# Shaping a nanobody against protein S100

Target, protein S100 from perching birds (Passeriformes): MPTETERCIESLLAVFQRYAGREGSSVTLSKREFRAFMDTELAAFTKNQKDPGVVDRMMKKLDMNSDGQLDFQEFLNLIGGIAVACHDSLILKSPNP

Starting binder, a nanobody (VHH): QVQLVESGGGLVQPGGSLRLSCAASGFDSLIISTGWYRQAPGKQRELVARFIMGGRTIYADSVKGRFTISGDNAKNTVYLQMNSLKPEDTAVYYCNAIALDFDLGLRSEHYWGQGTQVTVSS

The site is mostly helical. It takes in target residues F45, V54, M58 and I82, the charged R57, K61 and D88, and a tail running from L92 to P95. The binder meets it with all three CDR loops and part of its framework. Residues are numbered sequentially along each chain, not by an antibody scheme. All structures and binding effects here are computed, and none has been measured.

## CDR3 and CDR1 against the target helices

Binder S108, in CDR3, touches target A85 and hydrogen-bonds to D88. Could S108Y cost the binder some of its grip?

No, the predicted grip stays about as before. Tyrosine keeps both contacts and adds target V84, so there seems to be room for a ring but little reward. The starting design remains the running best.

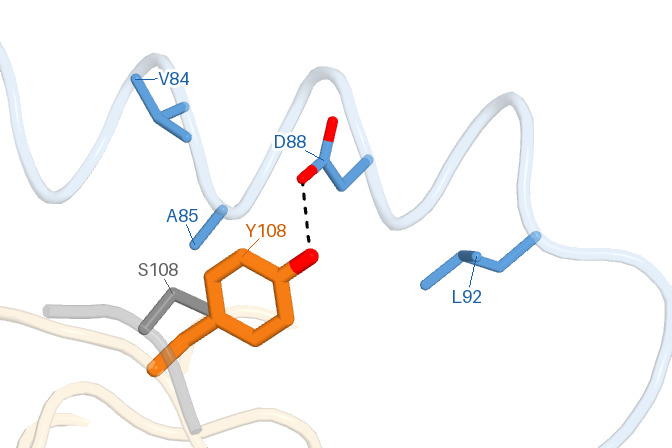
S108Y beside target V84, A85, D88 and L92, with the old side chain gray, the new one orange and target residues blue. Each close-up shows one of several predicted models, with close polar atoms joined by dashes; the description keeps to bonds found in a majority of the models.

In CDR3, L100 rests on target G81 and I82, and F102 on target M58 and K61. Is binding worse or better with L100I and F102I together?

Neither, by prediction, and the pair is set aside. I100 adds target A85, while I102 keeps only M58. Binder D103 loses its salt bridge to target K61 and CDR1 picks up contacts, so gains and losses may cancel.

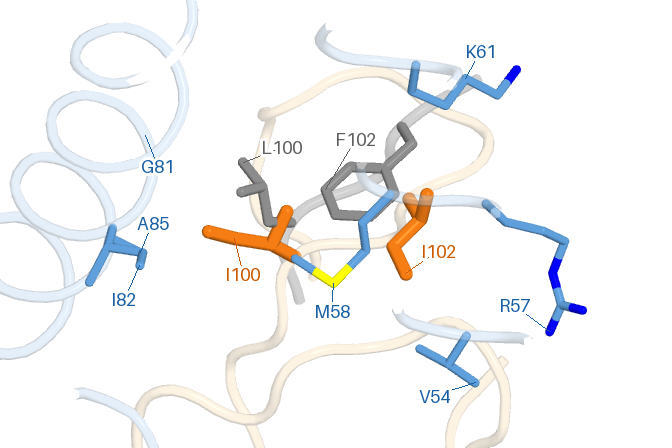
L100I and F102I among target residues including M58, K61, G81, I82 and A85.

Binder D28, in CDR1, forms a salt bridge with target R57. What is the expected outcome of D28F?

Binding is likely comparable to the running best, which stands. Phenylalanine lies against target V54 and R57, with a backbone hydrogen bond to Q49, perhaps making up for the lost charge pair.

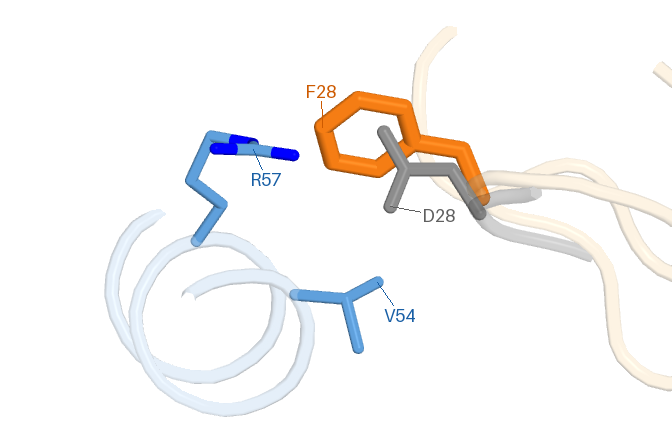
D28F near target V54 and R57, with the old binder laid onto the new pose.

Also in CDR1, L30 touches target F45 and I82. Does L30F weaken binding?

No, it is predicted to strengthen it, and this mutant becomes the running best. The ring leaves I82 and nestles among target M38, F45, T46, Q49, V54 and M58. It probably fills this largely hydrophobic hollow more fully than leucine can.

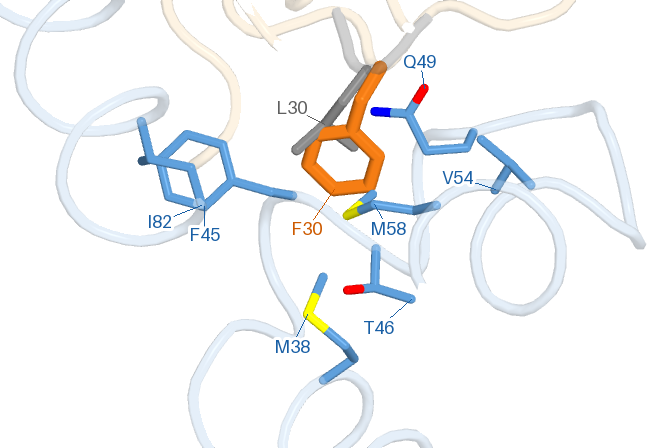
L30F amid target M38, F45, T46, Q49, V54, M58 and I82.

## The surface around target M58 and K61

With binder F30 in that hollow, binder F102 lies across target V54, R57, M58 and K61. Should we expect F30D with F102W to boost binding?

No, expect a steep decline, so the pair is dropped. The mutant cannot be placed reliably on the target, leaving no contacts to read. Burying a charged aspartate among nonpolar residues is a plausible cost, but this mutant cannot separate the two changes.

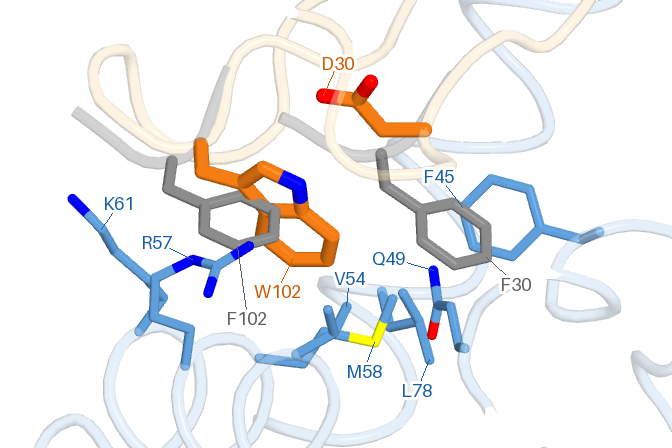
F30D and F102W with target residues including F45, V54, M58 and L78.

Binder I58, in CDR2, touches target L90, and binder F102 covers its patch from target V54 to K61. Are I58F and F102Y worth making together?

Probably not, since binding is predicted to fall. F58 meets target L92 in place of L90, and Y102 holds only target R57 and M58. Either shift could be responsible, and neither change is kept.

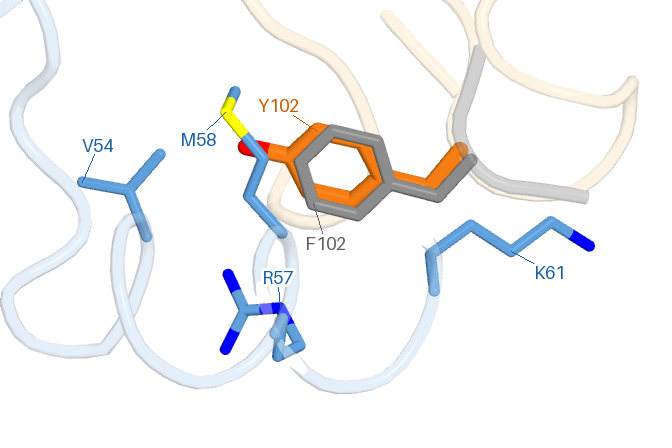
F102Y against target V54, R57, M58 and K61.

Could F102N alone, replacing the ring on that same patch, loosen the binder's grip?

Yes, the modelled grip loosens. Asparagine touches only target K61. A small polar amide is probably a poor cover for the nonpolar V54 and M58.

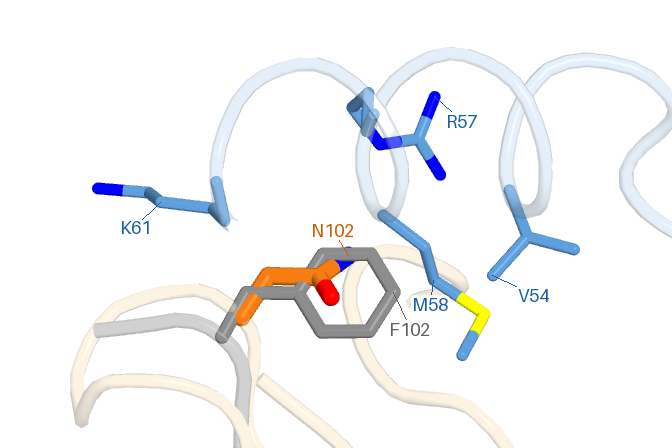
F102N against target V54, R57, M58 and K61.

Is binding worse or better with F102W alone, which enlarges the ring lying on that patch?

It is predicted to be worse, so F102 stays. Tryptophan keeps target M58 and reaches L78 but gives up V54, R57 and K61. Since isoleucine is tolerated here alongside L100I in the starting design, the position may suit a nonpolar side chain no bulkier than phenylalanine.

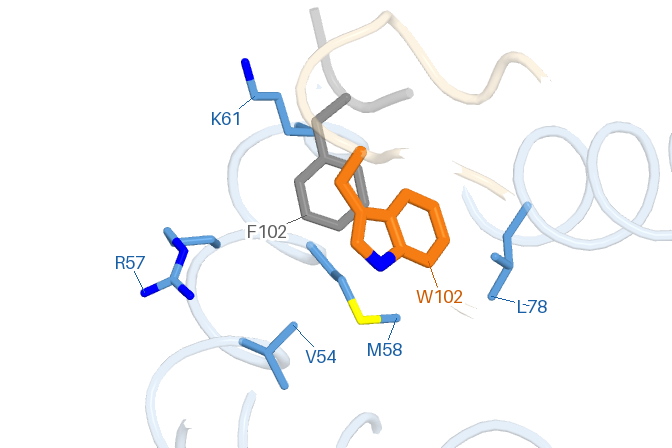
F102W with target V54, R57, M58, K61 and L78.

Next along CDR3, D103 forms a salt bridge with target K61. How is D103H expected to compare with the running best?

Binding is likely comparable, and the change is not adopted. Histidine only grazes K61, which suggests that the bridge adds little, as is common for charge pairs open to water.

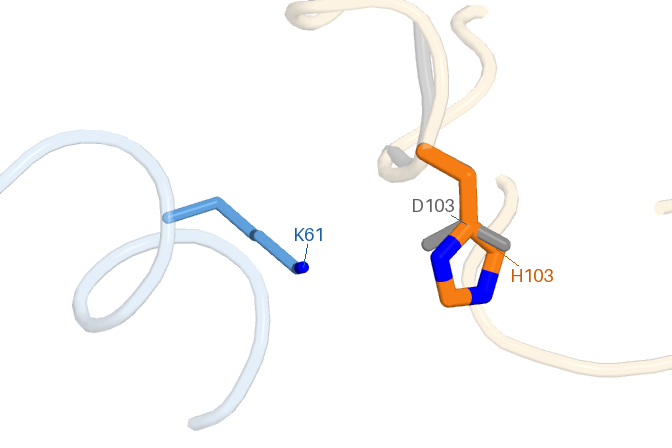
D103H beside target K61.

## CDR2, CDR3 and the target's C-terminal end

Binder I52, in CDR2, touches target S89 and L90, while H110, in CDR3, touches target P95. Does I52Y with H110R weaken binding?

No, computed binding strengthens, and both changes join L30F in the running best. Y52 lies on target C86 and L90. R110 forms a salt bridge with target D88 and leans on L92, whose backbone gains a hydrogen bond from binder Y37. The broader ring and the new charge pair may each help, but neither can be credited alone.

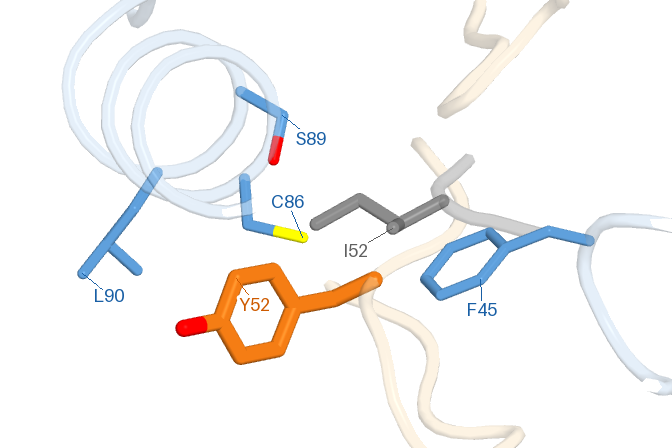
I52Y near target F45, C86, S89 and L90.

Binder D101, in CDR3, makes no lasting contact with the target. Should we expect D101S to boost binding?

No, expect about the same. Serine also stays clear of the target, which probably explains the indifference. The running best keeps D101.

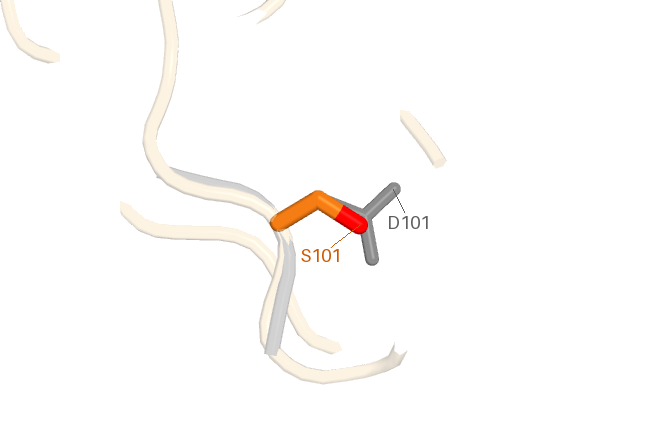
D101S, with no target residue close enough to draw.

Binder G54, in CDR2, likewise has no regular partner on the target. Is G54T worth making?

Probably not, as binding is predicted to fall sharply. Threonine finds no partner either, and binder Y52 and M53 both lose touch with target C86. Glycine may permit a loop shape that a branched side chain resists, so it stays.

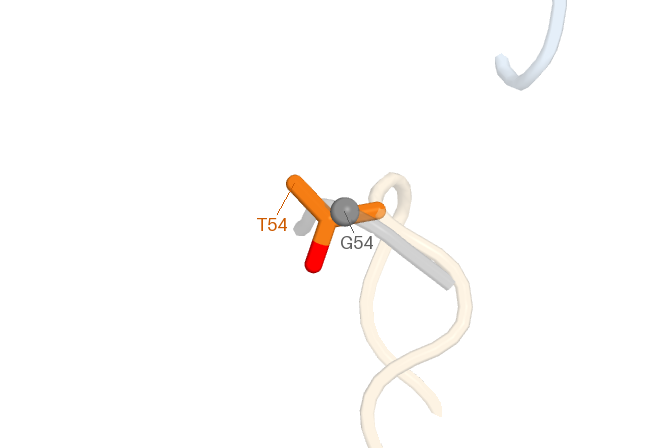
G54T, with no target residue near enough to show.

Binder Y52 rests on target C86 and L90, and binder L100 on target G81. Could Y52W with L100V cost some grip?

Yes, a great deal in the prediction, and the pair is dropped. W52 trades target C86 for S89, V100 adds target I82, and the binder's framework loses contacts with target S89, K93 and P95. The bulkier ring may nudge the binder out of position, though the valine could share the blame.

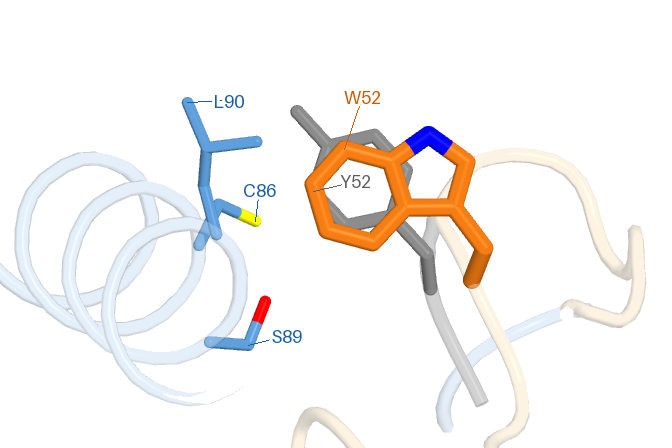
Y52W beside target C86, S89 and L90.

## Around target F45

Binder M53, in CDR2, touches target F45 and C86. Is binding worse or better with M53L?

Neither, as predicted binding is essentially unchanged. Leucine keeps both contacts, apparently doing the same hydrophobic job. The running best retains methionine.

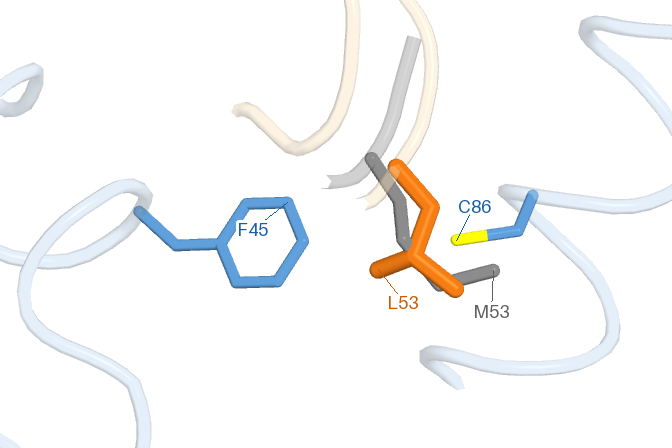
M53L beside target F45 and C86.

With binder M53 on target F45 and C86, and binder G54 free of the target, what is expected of M53L and G54T together?

Binding is likely impaired, and the running best stands. L53 holds only target C86, while T54 touches target A44. Because M53L alone is tolerated and G54T alone is not, the lost glycine is the likelier cause. The contacts do not clearly explain why this drop is milder than with G54T alone.

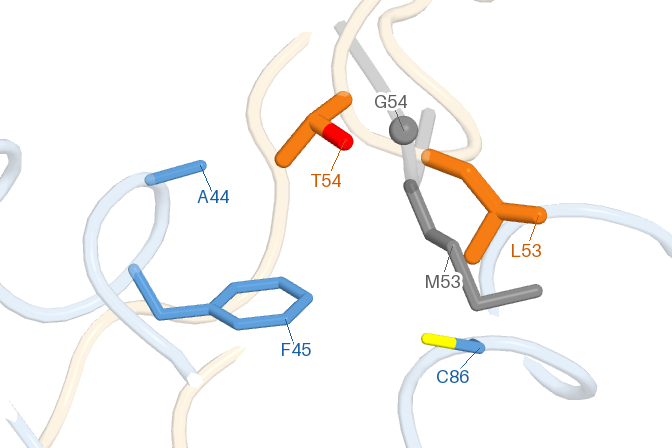
M53L and G54T near target A44, F45 and C86.

In CDR1, F30 fills the hollow by target F45, V54 and M58, and I32 touches target F45, I82 and A85. Does F30V with I32H weaken binding?

Yes, the predicted loss is large, and neither change is kept. No trustworthy arrangement of the complex emerges. Valine may underfill the hollow and histidine may be too polar for its neighbours, but their shares are unknown.

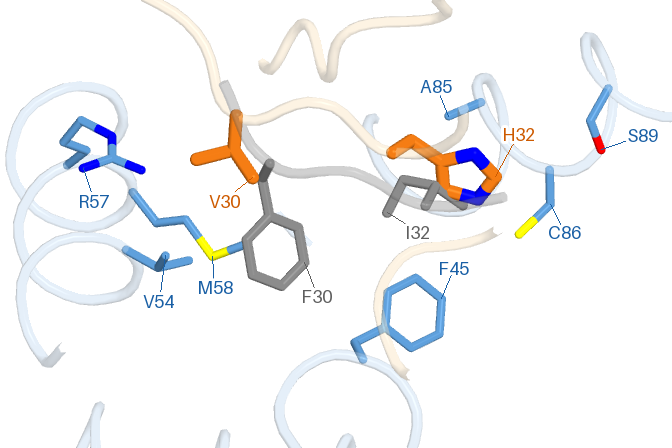
F30V and I32H with target residues including F45, V54, M58 and A85.

## The whole interface

The best design overall carries L30F, I52Y and H110R: QVQLVESGGGLVQPGGSLRLSCAASGFDSFIISTGWYRQAPGKQRELVARFYMGGRTIYADSVKGRFTISGDNAKNTVYLQMNSLKPEDTAVYYCNAIALDFDLGLRSERYWGQGTQVTVSS

It is predicted to bind far better than the start, and its modelled interface carries moderate confidence.

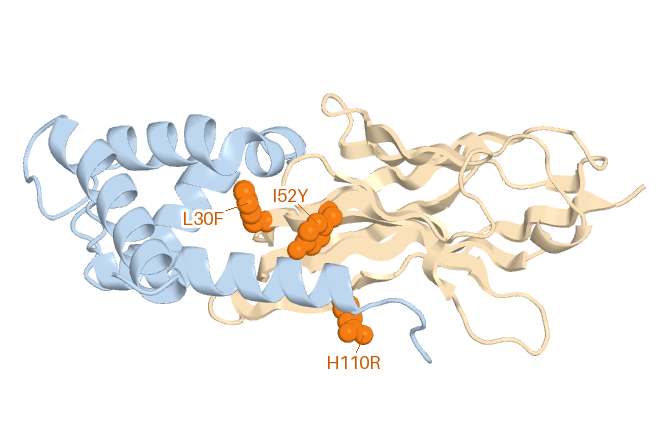
The final complex, with the target pale blue, the binder pale orange and the side chains that differ from the start as orange spheres.

The predictions favor phenylalanine at binder position 30, in the hollow by target F45, and at 102, across target V54, R57, M58 and K61. They also favor, as a pair, binder Y52 against target C86 and L90 and binder R110 opposite target D88. Binder position 53 accepts methionine or leucine, while 54 is best left as glycine. The changes tried at 28, 101, 103 and 108 matter little, even where they remove a salt bridge.

The predictions argue against threonine at 54 and asparagine or tryptophan at 102. On the evidence of paired changes only, they also disfavor a small or charged residue at 30, histidine at 32, Y52W with L100V, and I58F with F102Y.